How can a small protein cover a surface where oily and aromatic side chains lie beside charged and polar ones? That is the problem posed by this site on a CopG family transcriptional regulator from Bacillota, approached here with a 93-residue minibinder that presents two helices and a connecting loop. All structures and binding effects below are computed estimates, not measurements.

Target sequence: MRFIKPKDKKVQKVNWEISEQTIDLVKAYAEYTDYSETEVVEFFLRYIREDKDFHTWATKKRNNKKLLKLLELQDNELGETTVE

Starting binder: NNSITQAELERESAEVRAQAEVGSQQMLRDLRADLDRILDSFPPDDGGMTEDEDKELERLIQQAIVKFLATWFTIFIAAAVAIGELKARFASN

Co-folded model of the target and the binder:
């Protein structure tokens, strides 16, 4: 049982519904690269966050609050610390 | 086990990375199109969305991102393998 505490970057435990095929891909990539599964997912999300065209679109899109929170595109990184 | 020169390593590695970037950018455009459709299908979140709609919107956004994750990783795995093989061929002899 290891729960997230802020260090160099904020992390939190999330509850997403992910297919077994997708989980298997994350695990395979993590094993191949010798990264943790968390690092693999963070690489993926960082690629989205750092794309200028995506960022410009997302910040102007209506109904975007949930999307921006999930991708950390706003300067509001106060994630919930969740004990499960 | 075929060796390659330094110049071949640099050229081929750059081409692999360029192809991966093109594919990744196309997939990011596909994700954006999916999210655009999802966000447009819900009432404005400034007072018109029910709690059930809010949860469903979050679920659909998560699903779109997860679907993109699966496909995007195949691009990066293929690129990493290709570059690793080029490096091995350069170091081989």

Mutations always refer to the binder. Each variant is made from, and compared with, the baseline, meaning the best design so far. Only a variant that improves on it is carried forward.

In helix 1, binder Arg32 rests on target Phe54 and Trp57, while binder Asp40 forms salt bridges with target Lys61 and Arg62. Could R32K+D40Q cost the binder some of its grip?

Prediction: Yes, the grip loosens. Lys32 keeps the packing and pairs with target Asp53, but Gln40 loses both salt bridges, and binder Asp36 slips off target Trp57. The missing negative charge may be responsible, though neither mutation is tested alone.

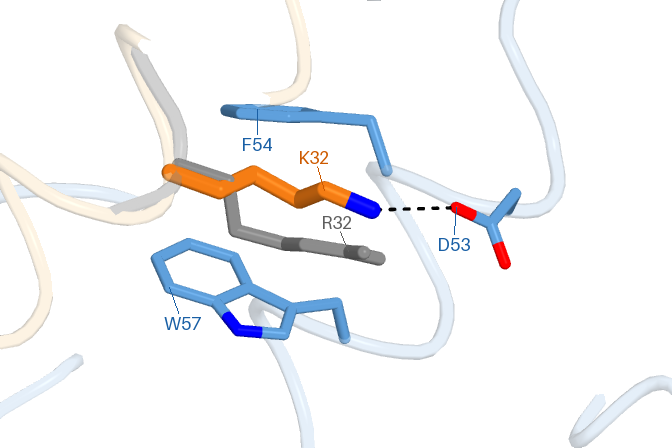
R32K beside target Asp53, Phe54 and Trp57, with the old side chain gray, the new one orange and target residues blue. Only one of the repeated predictions is pictured each time, with dashes for its possible hydrogen bonds; the discussion ignores those that don't recur across predictions.

Binder Leu35, in helix 1, nestles against target Phe54, Trp57 and Leu67. Is L35K bad news for binding?

Prediction: Yes, very bad news. No reliable bound arrangement emerges, probably because burying a charge among these hydrophobic residues is costly.

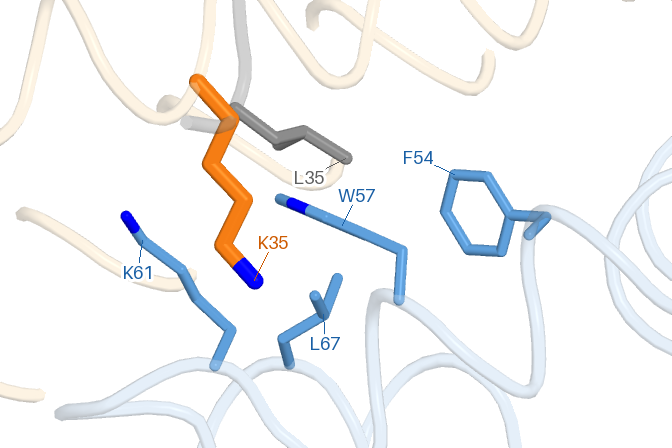
L35K overlaid on the earlier design's pose, with target Phe54, Trp57, Lys61 and Leu67.

Binder Ser24, in helix 1, lies against target Tyr47. Would one anticipate weaker binding from S24N?

Prediction: No, comparable binding is anticipated. Asn24 meets the same ring, suggesting room for a somewhat larger polar group.

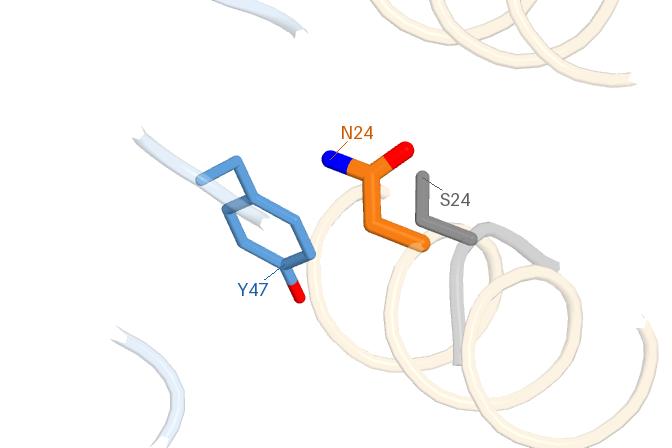
S24N beside target Tyr47.

Binder Asp45, in the loop, contacts target Asn63, and binder Phe73, in helix 2, touches target Val26, Val40 and Phe44. After D45E+F73V, does the binder hold on more or less avidly?

Prediction: More avidly, it seems, and this becomes the baseline. Glu45 also reaches target Lys65, while Val73 sits against target Leu25, Val26 and Tyr29. A smaller side chain may let helix 2 settle better, but either mutation could contribute.

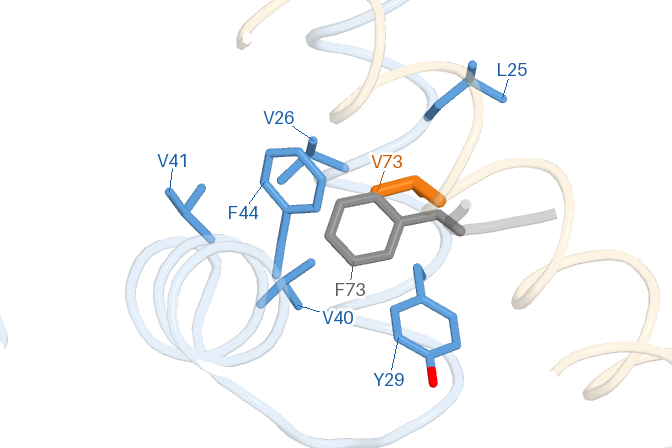
F73V among target Leu25, Val26, Tyr29, Val40, Val41 and Phe44.

Binder Glu45 now touches target Asn63 and Lys65. If E45R were made, would binding suffer?

Prediction: No, it would hold steady. Arg45 finds no lasting partner, so these loop contacts appear dispensable.

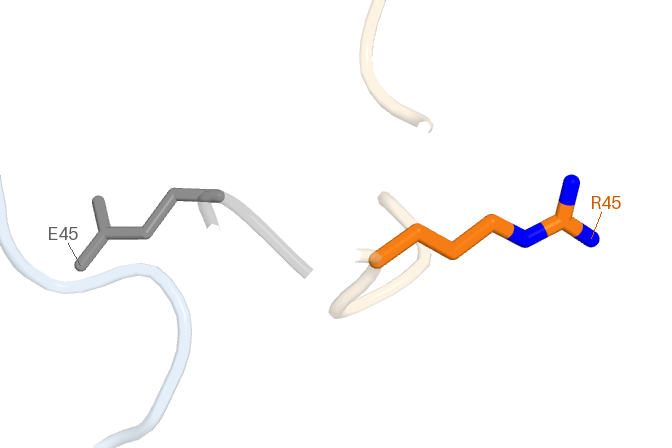
E45R with the old binder overlaid on the new pose and no target residue near enough to draw.

Binder Met49, in the loop, grazes target Asn63, and binder Glu58, in helix 2, leans on target Lys66. Were the binder to carry M49F+E58L, how would it fare?

Prediction: Likely on par with the baseline. Phe49 rests on target Asn63, and Leu58 only brushes target Leu70. Extra hydrophobic surface seems to buy little in this largely polar neighborhood.

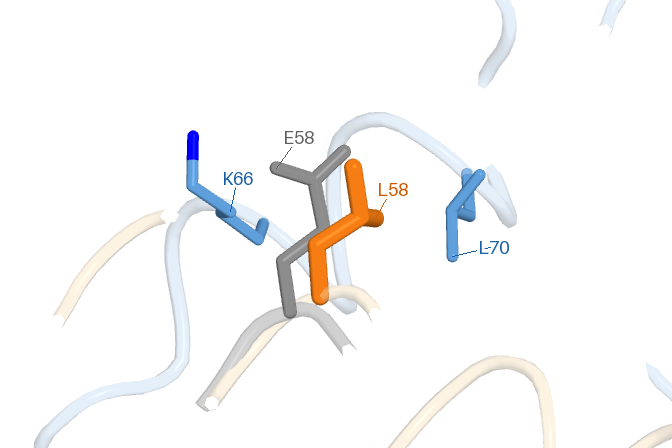
E58L near target Lys66 and Leu70.

Binder Asp36, in helix 1, hydrogen-bonds to target Trp57 and pairs with Lys61; binder Asp54, in helix 2, pairs with target Lys66. Could D36A+D54E loosen the grip?

Prediction: No, the grip stays as before. Both new residues make only glancing contact. Binder Glu58 takes up a salt bridge with target Lys66, which may compensate.

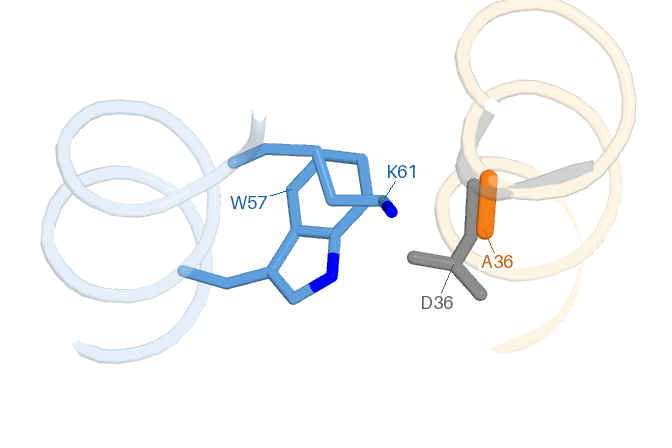
D36A beside target Trp57 and Lys61.

Binder Leu31, in helix 1, touches target Phe54, and binder Phe76, in helix 2, touches target Tyr29. Is L31R+F76Y bad news for binding?

Prediction: Neither good nor bad. Tyr76 keeps its partner, while Arg31 has no stable contact. Its flexible side chain may carry the charge out toward water.

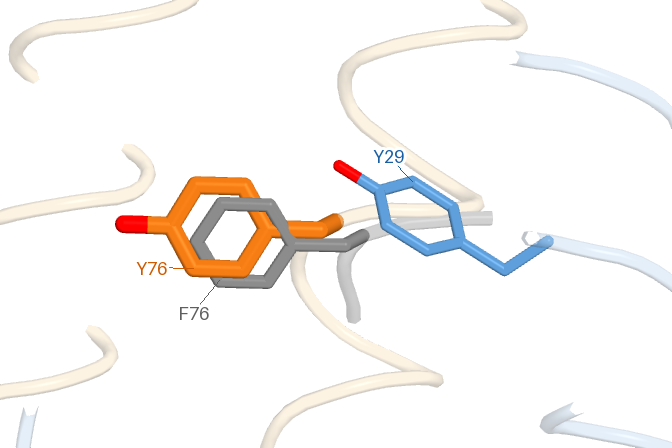
F76Y beside target Tyr29.

In the binder's loop, Pro43 and Glu45 make backbone hydrogen bonds with target Asn63. Would one anticipate P43V+E45D to bind less well than the baseline?

Prediction: No, similar binding is anticipated. Val43 disengages and Asp45 just skims target Asn63, again suggesting that this stretch contributes little.

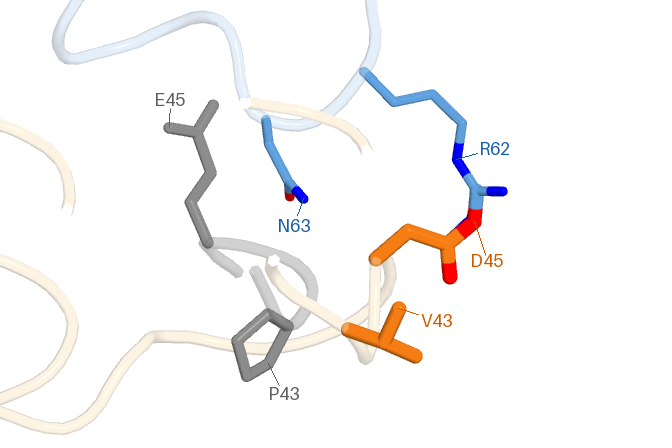
P43V+E45D near target Arg62 and Asn63, with the old binder overlaid on the new pose.

Binder Asp36 engages target Trp57 and Lys61, and binder Glu58 lies along target Lys66. After D36N+E58V, is binding more or less avid?

Prediction: Apparently neither. Asn36 stays on target Trp57 and hydrogen-bonds to Lys61, while Val58 still meets target Lys66. Neither negative charge seems essential.

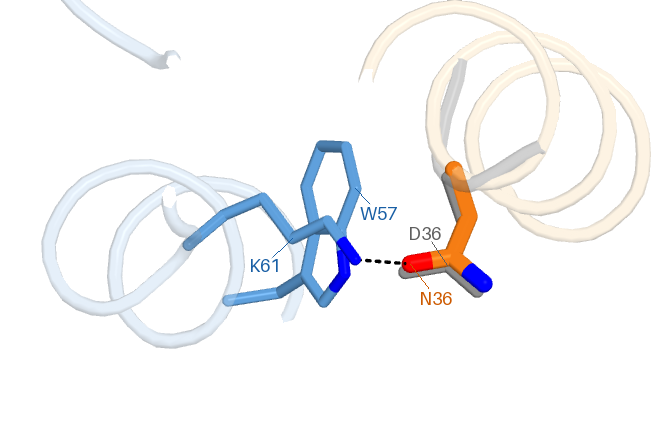
D36N beside target Trp57 and Lys61.

In helix 1, binder Gln25 hydrogen-bonds to target Tyr47 and Asp51, and binder Leu28 fits against target Ile48, Asp51 and Phe54. If Q25F+L28H were made, would binding suffer?

Prediction: Yes, severely. Phe25 has no steady partner, and His28 touches only target Tyr47. Lost hydrogen bonds and lost hydrophobic packing are both plausible causes.

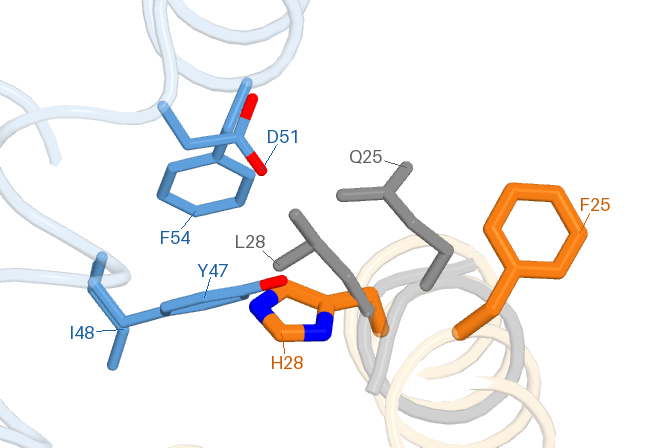
Q25F+L28H among target Tyr47, Ile48, Asp51 and Phe54.

Binder Asp54, early in helix 2, forms a salt bridge with target Lys66. Were the binder to carry D54P, how would it fare?

Prediction: Likely level with the baseline. Pro54 hardly reaches that lysine, but binder Glu58 and Ile61 engage it. Proline is often tolerated near the start of a helix, which may apply here.

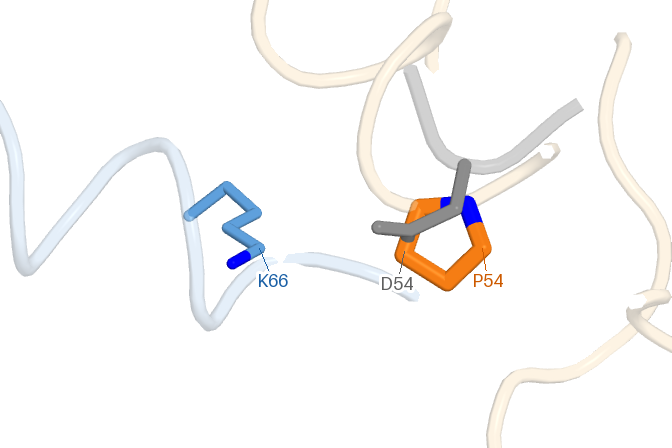
D54P beside target Lys66.

In helix 2, binder Glu58 contacts target Lys66, and binder Leu69 sits among target Thr22, Val26 and Phe44. Could E58D+L69A cost the binder some grip?

Prediction: Yes, the grip loosens greatly. Asp58 keeps its contact, but Ala69 scarcely reaches target Phe44. Since position 58 tolerates other replacements, the space left by the leucine is the likelier cause.

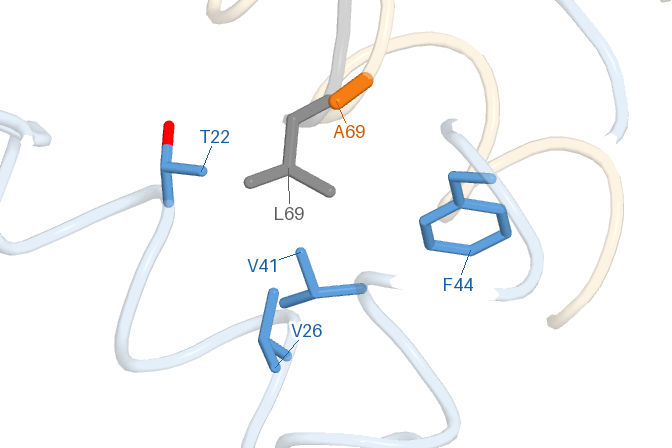
L69A among target Thr22, Val26, Val41 and Phe44.

Binder Pro43 bonds through the backbone to target Asn63, while binder Leu69 occupies the patch around target Val26 and Phe44. Is P43N+L69R bad news for binding?

Prediction: Yes, very bad news, with no dependable model of the complex. Position 43 has already accepted valine, so suspicion falls on placing charged arginine in a hydrophobic patch.

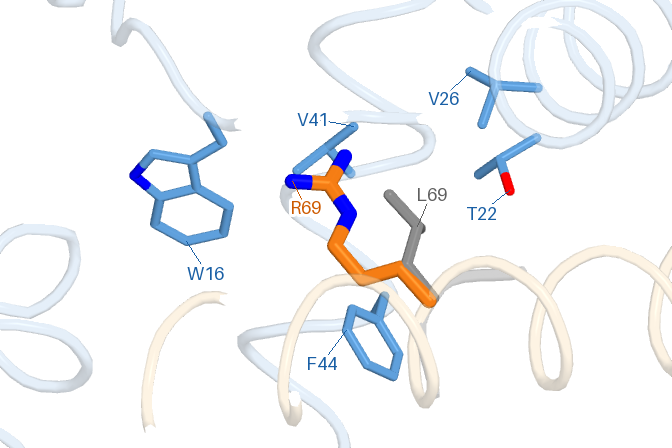
L69R overlaid on the earlier design's pose, with target Trp16, Thr22, Val26, Val41 and Phe44.

In helix 1, binder Glu21 hydrogen-bonds to target Tyr47, and binder Leu31 rests on target Phe54. Would one anticipate weaker binding from E21Q+L31P?

Prediction: Yes, far weaker binding is anticipated, and the binder cannot be placed with confidence. Because arginine is tolerated at position 31, proline probably disrupts the middle of the helix, although E21Q may contribute.

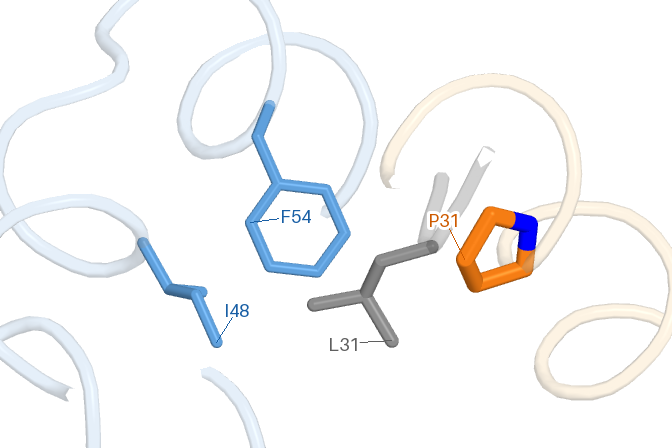
L31P beside target Ile48 and Phe54.

In helix 2, binder Phe76 touches target Tyr29, and binder Ile77 touches target Leu25 and Tyr29. After F76N+I77F, does the binder hold on more or less avidly?

Prediction: More avidly, it seems, and both mutations join the baseline. Asn76 stays on target Tyr29, while Phe77 spans target Ala28, Tyr29 and Tyr32. A ring beside two tyrosines is a plausible gain, though the pair does not isolate it.

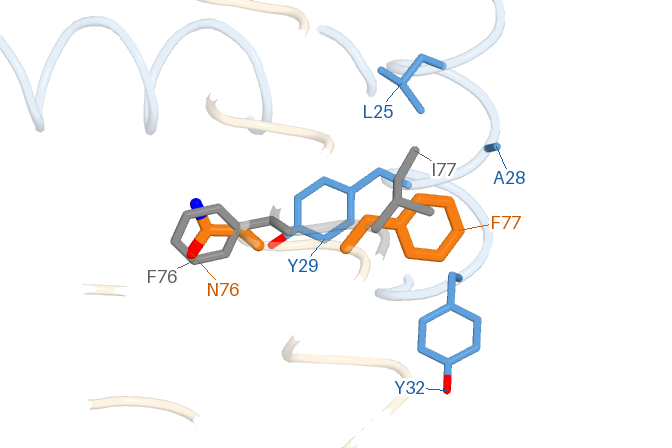
F76N+I77F among target Leu25, Ala28, Tyr29 and Tyr32.

Binder Trp72, in helix 2, meets target Phe43, Phe44 and Tyr47. If W72F were made, would binding suffer?

Prediction: No, it would hold steady. Phe72 reaches the same three residues, so the smaller ring appears sufficient.

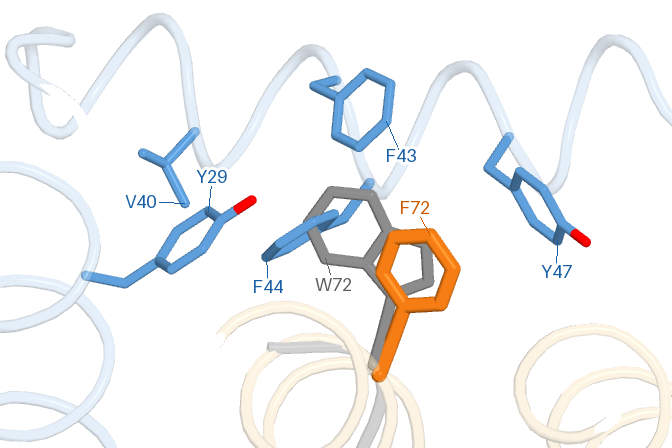
W72F among target Tyr29, Val40, Phe43, Phe44 and Tyr47.

Binder Phe68, in helix 2, presses against target Phe44. Were the binder to carry F68A, how would it fare?

Prediction: Likely better than the baseline, which it replaces. Ala68 still touches target Phe44, and no new contact explains the gain. Relief of crowding is one possibility.

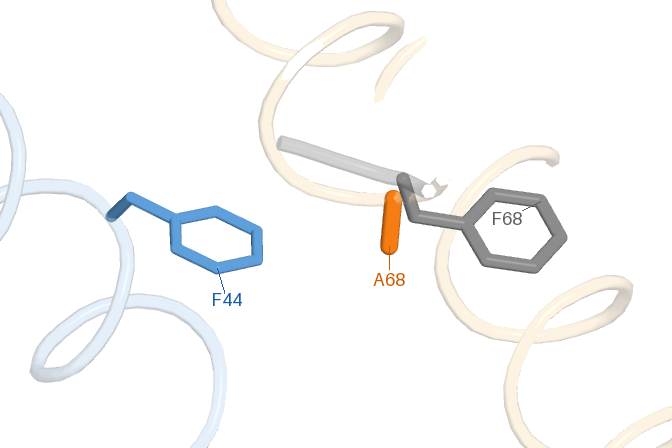
F68A beside target Phe44.

Binder Ser24 lies against target Tyr47, and binder Asp54 pairs with target Lys66. Could S24D+D54Y weaken the grip?

Prediction: No, the grip stays as before. Asp24 keeps its contact. Tyr54 merely grazes target Lys66, but binder Glu58 again supplies a salt bridge, perhaps offsetting the loss.

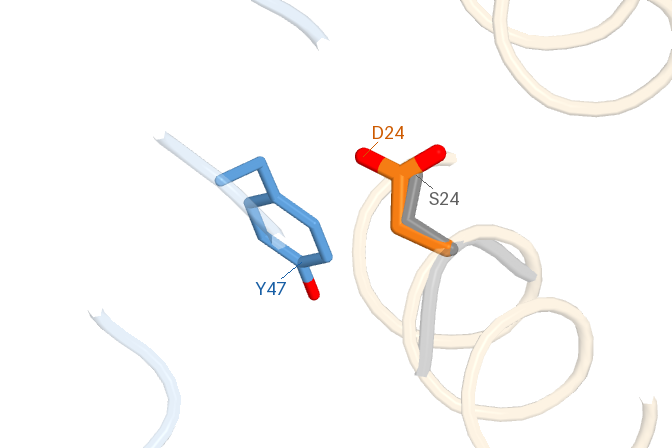
S24D beside target Tyr47.

The best design overall carries D45E+F68A+F73V+F76N+I77F and is predicted to bind far better than the starting binder.

Final binder: NNSITQAELERESAEVRAQAEVGSQQMLRDLRADLDRILDSFPPEDGGMTEDEDKELERLIQQAIVKALATWVTINFAAAVAIGELKARFASN

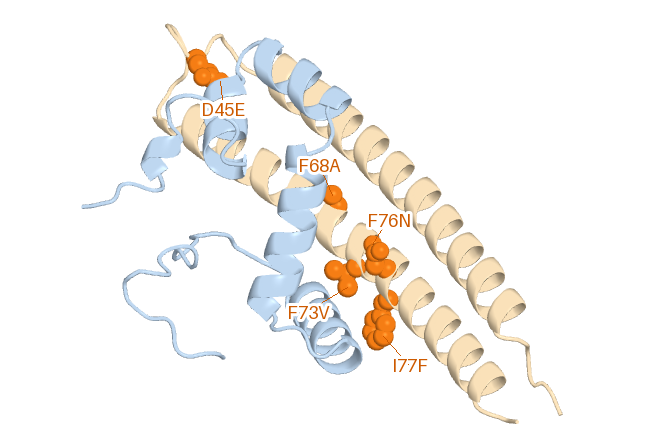
The final complex, with the target pale blue, the binder pale orange and side chains that differ from the start as orange spheres.

The predictions favor a hydrophobic face spread over both binder helices. Leu35 belongs against target Phe54, Trp57 and Leu67, and Leu69 against target Val26 and Phe44. Binder Gln25 and Leu28 are best kept together, supplying hydrogen bonds and packing around target Tyr47, Ile48 and Asp51.

Along helix 2, fit appears to matter more than bulk. The favored pattern is small alanine at binder position 68, either tryptophan or phenylalanine at 72, valine at 73, and asparagine at 76 beside phenylalanine at 77, though the last three choices rest on paired mutations.

Binder positions 24, 36, 43, 45, 54 and 58 accept varied side chains with little predicted effect, whereas an acid at 40, facing target Lys61 and Arg62, seems worth retaining. The predictions advise against a positive charge at binder position 35 and, on the evidence of paired mutations, against a charged or much smaller residue at 69 or a proline in the middle of helix 1.